Designing a minibinder for TsaE

The target is the tRNA threonylcarbamoyladenosine biosynthesis protein TsaE, from the Bacteroidota/Chlorobiota group.

Target sequence: MKLGKFTTKNQKETYDLGFRFADELKPGNVVALFGDLGAGKTEFIKGICAYFKVDELVNSPTFTIMNQYIGELDENEIPILHIDLYRIKKSSELKEIGFDEIIFSNDSIKLVEWADKAFGVLPPDTYSINISFKKNNENERIITID

Starting binder sequence: MPREFESEEEVRELAREMKERFLENYGSYPGAEEFVAYMYRKVEAGERSLRELALALIRYLKLMRRLRR

The predicted pose of the binder on its target:
Amino acid sequence: MKLGKFTTKNQKETYDLGFRFADELKPGNVVALFGDLGAGKTEFIKGICAYFKVDELVNSPTFTIMNQYIGELDENEIPILHIDLYRIKKSSELKEIGFDEIIFSNDSIKLVEWADKAFGVLPPDTYSINISFKKNNENERIITID
Amino acid sequence: MPREFESEEEVRELAREMKERFLENYGSYPGAEEFVAYMYRKVEAGERSLRELALALIRYLKLMRRLRR
């Protein structure tokens, strides 16, 4: 998939973009998601999870900080760690949950919402997904994938 | 939303902590200290957001990884 800037017209298109993007992902990869509340970060993640045939209900783990799903690619199980840093206020809180060990793991795909709170510890090959509202259109999003 | 629940002081402290963590992890990369100090000063001055800092650091890391190949 060619990375870059995309415009989506609704939640379904954001979901479908996440599904298409997921083809780039391998165990060990990190996806850092940025965007204000309601921008579509979790919808994009649902698309990724669908690509990997996740059967679990995918919701943002805002209160639990992390959910783990079991994905599948080419008959192999792939752990997918869905992390939401919205409630994180200090670097020490990241250390308490073992974030550094998790984020540098080679076994899993990590999907990090509110990655604004973790920029100092993200691996060098982290994908960034920035989702913003398009001016003068409540349903449209601009999604930059780098 | 981080901005909605964070004061300017909270933003500065988190940026400082993450700058320190970034240098701990990647301070050996060429120009890392100068780059992050520049970006941190912009956040401290209110000219850049935490999101802008985070995105810039990710781009910097990707560039430096390519140059090390």

Every structure and binding outcome here comes from computation, not experiment.

1. Q: Does glutamate in place of the binder's Arg65 raise, lower or preserve predicted binding? A: It lowers it, so the starting design stays. Arg65, in the third helix, rests against the target's Pro124. The mutant cannot be placed reliably, leaving the cause uncertain.

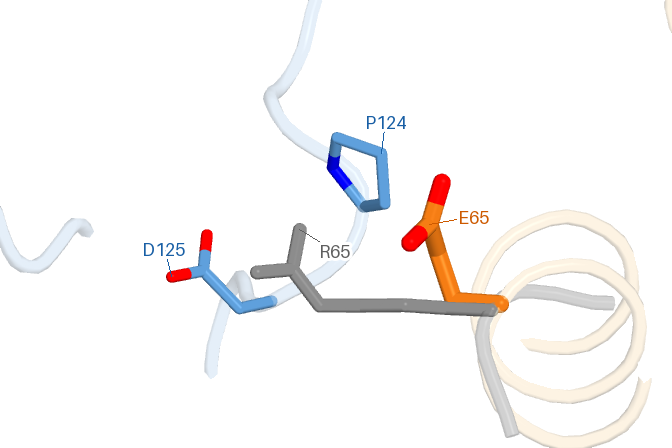
Glutamate in place of Arg65 near the target's Pro124 and Asp125, with the old side chain gray, the new one orange and target residues blue. Dashes in these pictures mark polar contacts in a single prediction; some don't hold up in repeat predictions, and the text doesn't count them.

2. Q: What is the predicted effect of arginine in place of Asn25? A: Positive, making this the best design so far. This first-helix position trades a hydrogen bond to the target's Gly120 backbone for contact with its Phe104. Arginine's reach and affinity for aromatic rings may explain the gain.

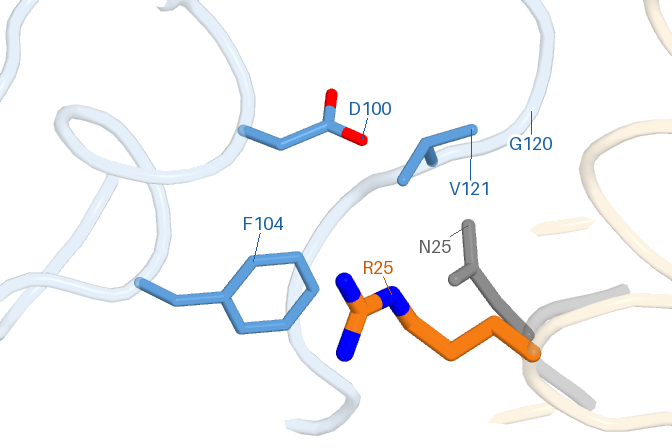
Arginine in place of Asn25, with the target's Asp100, Phe104 and Gly120.

3. Q: Is leucine in place of Lys19 predicted to improve on the best design so far? A: No, it lowers binding and is dropped. Neither side chain steadily touches the target from this first-helix position. Contacts with the target's Gly120, Asp116 and Ser128 disappear elsewhere, suggesting an indirect effect.

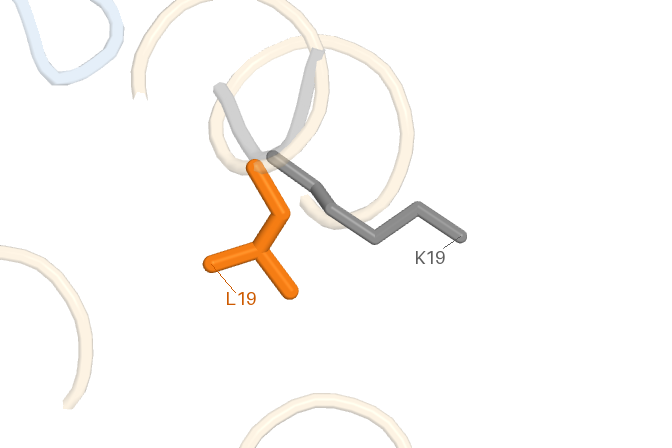
Leucine in place of Lys19, with no target residue close enough to draw.

4. Q: Do glutamine in place of Glu6 and tyrosines in place of Arg51 and Ala54 reduce predicted affinity? A: Yes, sharply, and no dependable pose emerges. Glu6 only grazes the target, but Arg51 forms salt bridges with the target's Asp36 and Asp116, and Ala54 lies against its Phe34. Lost charge or crowding along the third helix could be responsible.

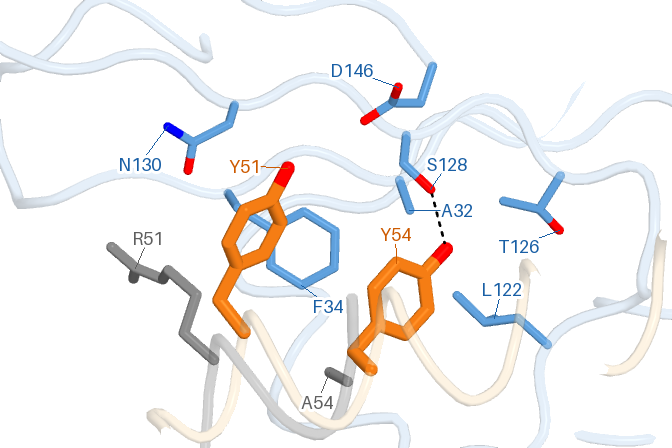
Tyrosines in place of Arg51 and Ala54, with target residues including Phe34 and Leu122.

5. Q: Do proline in place of Glu17, serine in place of Arg21 and phenylalanine in place of Lys62 raise, lower or preserve predicted binding? A: They lower it greatly, leaving the pose uncertain. The original residues bond to the target's Ser91 backbone, Asp100, and Thr126 and Asp146 backbones, respectively. Proline may also disturb the first helix, but the mutations' effects cannot be separated.

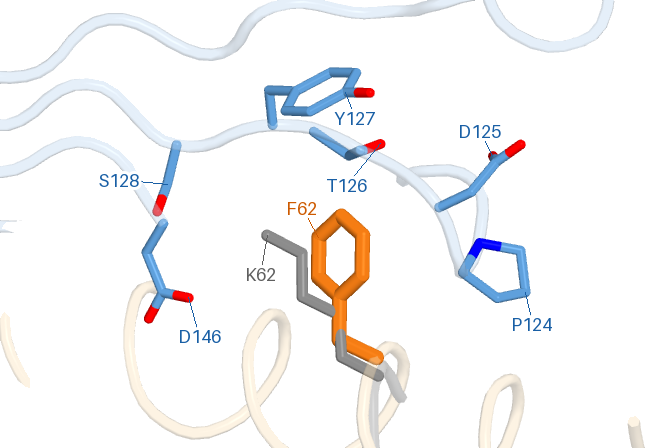
Phenylalanine in place of Lys62, overlaid on the earlier pose near the target's Thr126 and Asp146.

6. Q: What is the predicted effect of proline in place of Glu4, glutamate in place of Met18 and leucine in place of Lys19? A: Positive, and all three carry forward. Pro4, in the opening loop, gains contact with the target's Tyr86, and Leu19 with its Phe119. Glu18 keeps methionine's contact with Phe119, also touches the target's Ala118, and hydrogen-bonds to its Ser91 and Gly120 backbone. No mutation earns sole credit, though Leu19's earlier loss suggests that context matters.

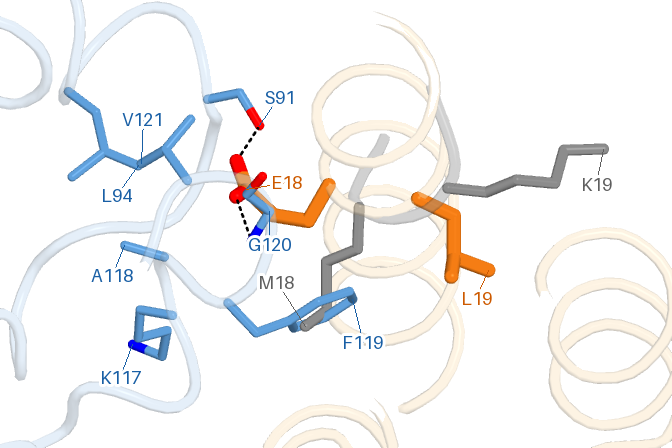
Glutamate in place of Met18 and leucine in place of Lys19, with the target's Ser91, Phe119 and Gly120.

7. Q: Is asparagine in place of Phe22 predicted to raise binding? A: No, it lowers it substantially, and the binder's placement becomes unclear. Phe22, in the first helix, covers the target's Gly120. A small polar group probably cannot replace that broad ring.

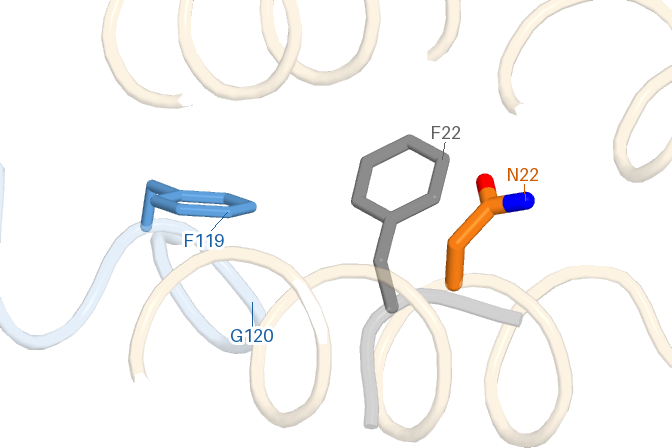
Asparagine in place of Phe22, overlaid on the earlier pose near the target's Phe119 and Gly120.

8. Q: Does tyrosine in place of Met1 reduce predicted affinity? A: No, affinity seems steady, and Met1 stays. Neither residue makes lasting contact with the target from the tip of the chain.

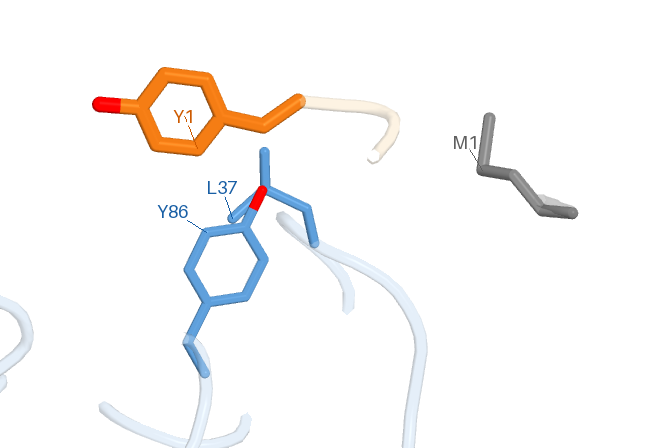
Tyrosine in place of Met1 near the target's Leu37 and Tyr86, with the old binder overlaid on the new pose.

9. Q: Do asparagine in place of Glu18, tyrosine in place of Arg21 and asparagine in place of Arg25 raise, lower or preserve predicted binding? A: They lower it. Both asparagines hydrogen-bond to the target's backbone, and Tyr21 to its Lys95. These bonds apparently fail to offset losing Glu18's bond to Ser91, Arg21's salt bridge to Asp100 and Arg25's contact with Phe104.

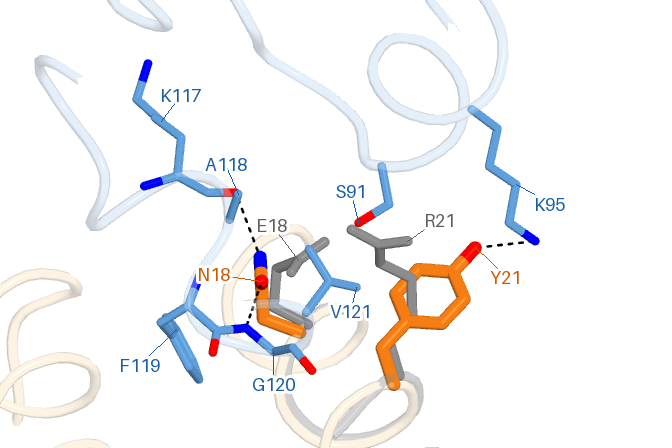
Asparagine in place of Glu18 and tyrosine in place of Arg21, with the target's Ser91, Lys95 and Gly120.

10. Q: What is the predicted effect of glutamine in place of Leu14? A: Negative. From the first helix, leucine nestles against the target's Lys89, Lys90 and Lys117, whereas glutamine offers a hydrogen bond to the Lys117 backbone. The lysines' long carbon stems probably favor a nonpolar partner.

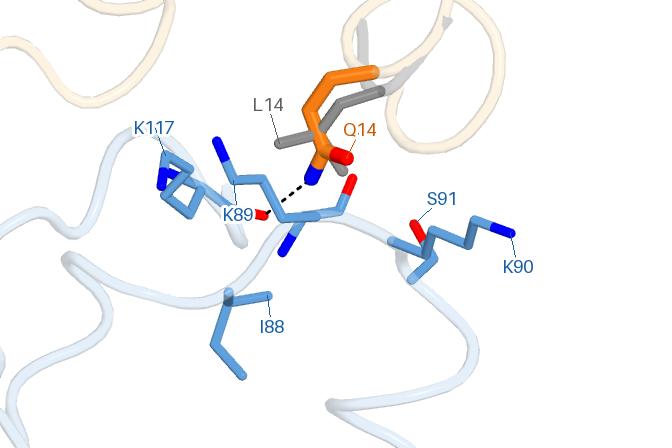
Glutamine in place of Leu14, with the target's Lys89, Lys90 and Lys117.

11. Q: Is lysine in place of Glu18 predicted to raise binding? A: No, it lowers it steeply. Lysine still touches the target's Phe119 and bonds to its Asp116 backbone, but loses the bonds to Ser91 and Gly120. The site seems to prefer glutamate's hydrogen-bond acceptors to a positively charged donor.

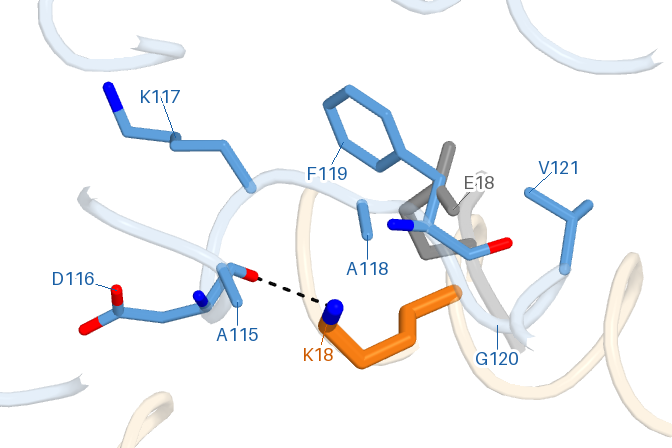
Lysine in place of Glu18, with the target's Asp116, Phe119 and Gly120.

12. Q: Does phenylalanine in place of Tyr29 reduce predicted affinity? A: Yes, considerably, and no trustworthy pose is found. This loop tyrosine only brushes the target's Pro124, so its contacts don't explain why removing a hydroxyl costs so much.

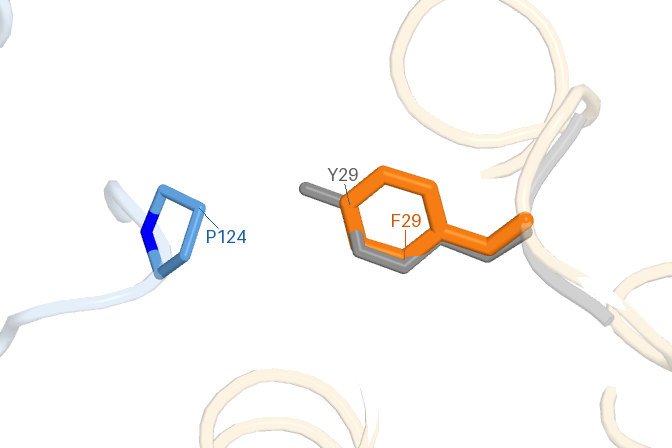
Phenylalanine in place of Tyr29, with the target's Pro124.

13. Q: Does alanine in place of Leu57 raise, lower or preserve predicted binding? A: It raises it, and Ala57 is kept. This third-helix position goes from pressing against the target's Phe119 to skimming it, while the binder's Arg25 gains contact with the target's Val121. Less bulk may let the surfaces settle together.

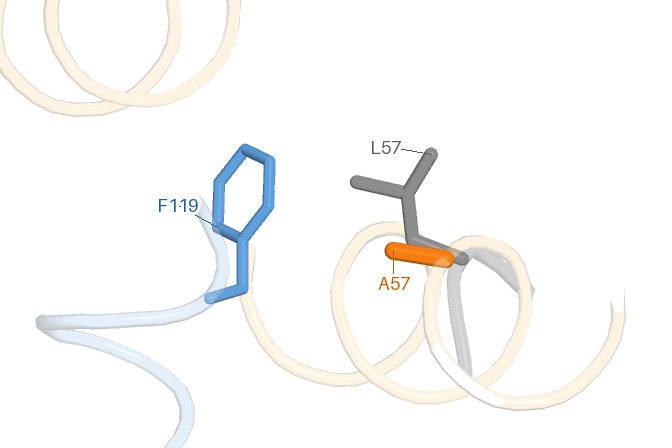
Alanine in place of Leu57, with the target's Phe119.

14. Q: What is the predicted effect of asparagine in place of Arg3, leucine in place of Glu18 and histidine in place of Arg21? A: Strongly negative. Asn3 gains a hydrogen bond to the target's Tyr86, and His21 one to its Ser91, while Arg25 takes over the Asp100 salt bridge. Leu18 still touches the target's Phe119 but cannot make glutamate's hydrogen bonds, a plausible contributor to the loss.

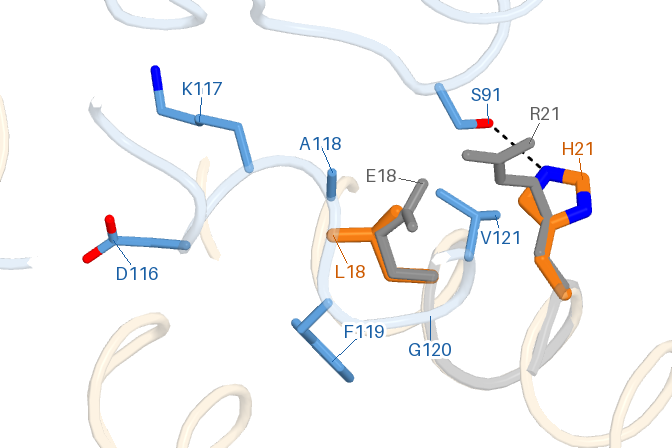
Leucine in place of Glu18 and histidine in place of Arg21, with the target's Ser91, Lys117 and Phe119.

15. Q: Is phenylalanine in place of Tyr60 predicted to raise binding? A: No, binding is flat, and Tyr60 stays. Neither ring holds a contact with the target from this third-helix position.

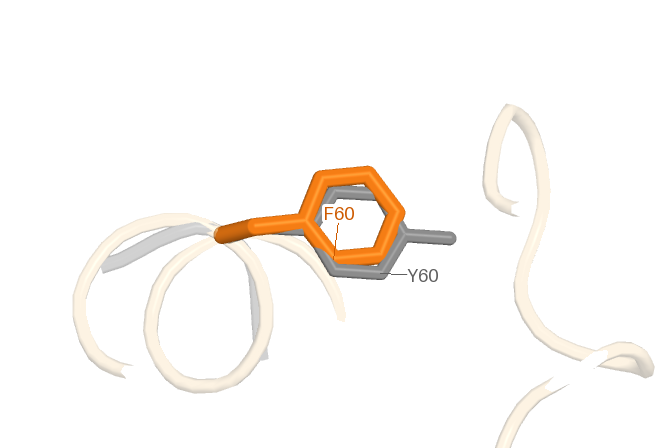
Phenylalanine in place of Tyr60, with no target residue close enough to draw.

16. Q: Does valine in place of Glu18 reduce predicted affinity? A: Yes, by a wide margin. Valine retains only the contact with the target's Phe119. As with lysine, the bonds to Ser91 and Gly120 vanish and the binder's Leu14 leaves the target's Lys89 and Lys90, suggesting that glutamate anchors this helix.

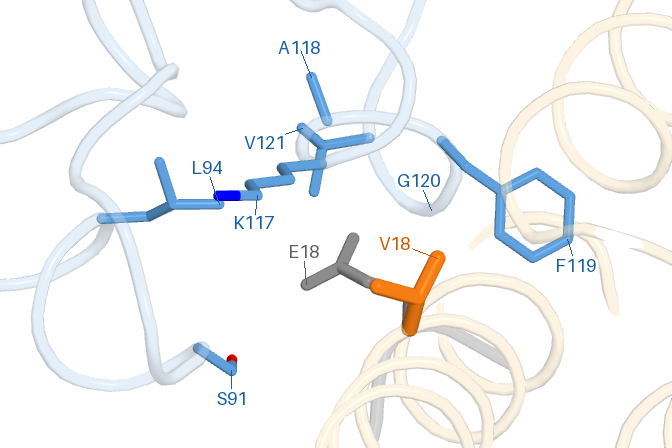
Valine in place of Glu18, with the target's Ser91, Phe119 and Gly120.

17. Q: Do phenylalanine in place of Met1, proline in place of Glu18 and phenylalanine in place of Arg51 raise, lower or preserve predicted binding? A: They lower it heavily. Phe1's backbone gains a bond to the target's Tyr86, but Pro18 loses glutamate's hydrogen bonds and may kink the helix. Phe51 still meets the target's Phe34 but gives up the salt bridge to Asp36. Either loss could contribute.

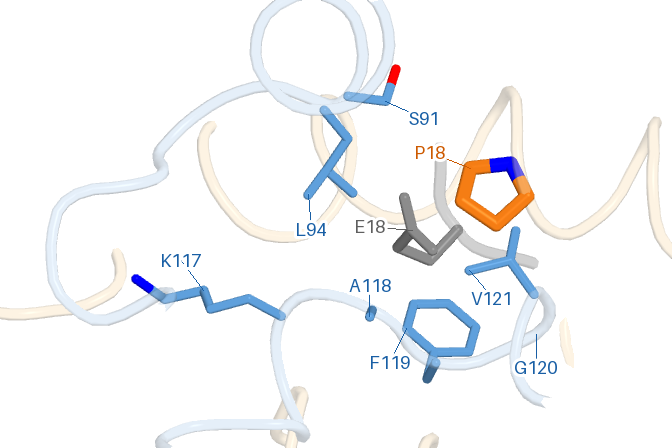
Proline in place of Glu18, with the target's Ser91, Gly120 and Val121.

18. Q: What is the predicted effect of histidine in place of Met39? A: Positive, and His39 is kept. Neither residue engages the target steadily from the second helix, so contacts leave the gain unexplained.

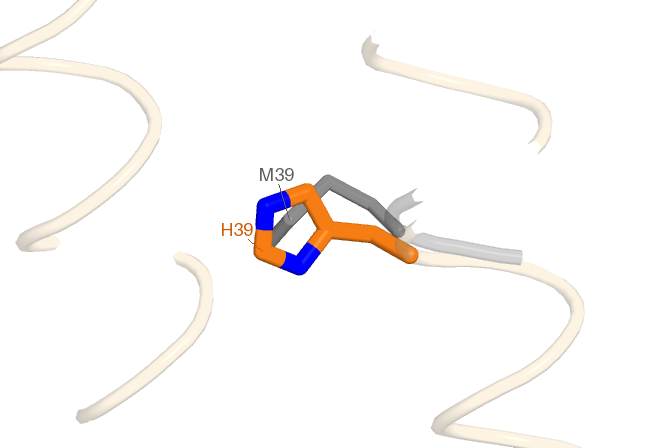
Histidine in place of Met39, with no target residue close enough to draw.

Design 18 is the best overall, carrying Pro4, Glu18, Leu19, Arg25, His39 and Ala57. It is predicted to bind far better than the starting design, with a confidently modelled interface.

Final binder sequence: MPRPFESEEEVRELAREELERFLERYGSYPGAEEFVAYHYRKVEAGERSLRELALAAIRYLKLMRRLRR

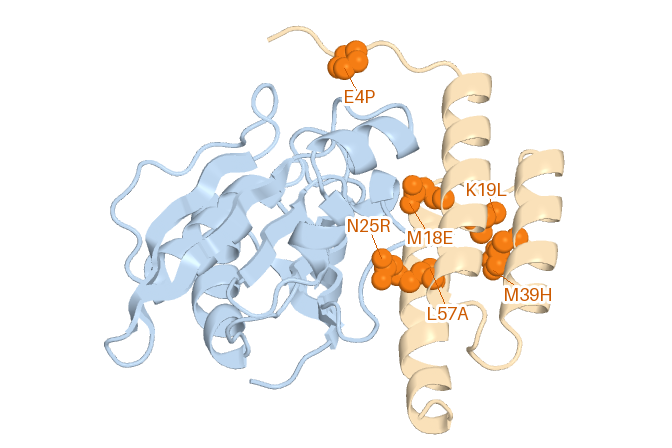
The final complex, with the target pale blue, the binder pale orange and the side chains that differ from the start as orange spheres.

The predictions favor a binder whose first and third helices surround the target's Phe119 and Gly120. In the first helix, they favor glutamate at 18 to bond with the target's Ser91 and Gly120, nonpolar leucine at 14 against its lysines, an aromatic ring at 22 over Gly120, and arginine at 25 reaching Phe104. In the third helix, they favor small alanine at 57 and arginine at 65 beside the target's Pro124.

Arg21 and Arg51 pair with the target's Asp100 and Asp36, Ala54 fits against its Phe34, and Glu17 and Lys62 bond to its backbone. These look worth keeping, although they are changed only in combinations. Tyr29 and His39 are favored for unclear reasons, while positions 1 and 60 tolerate the swaps tried.

The predictions argue against lysine or valine at 18, polar amides at 14 or 22, and glutamate at 65. They also disfavor the combinations that put proline into the first helix or large rings at 51 and 54.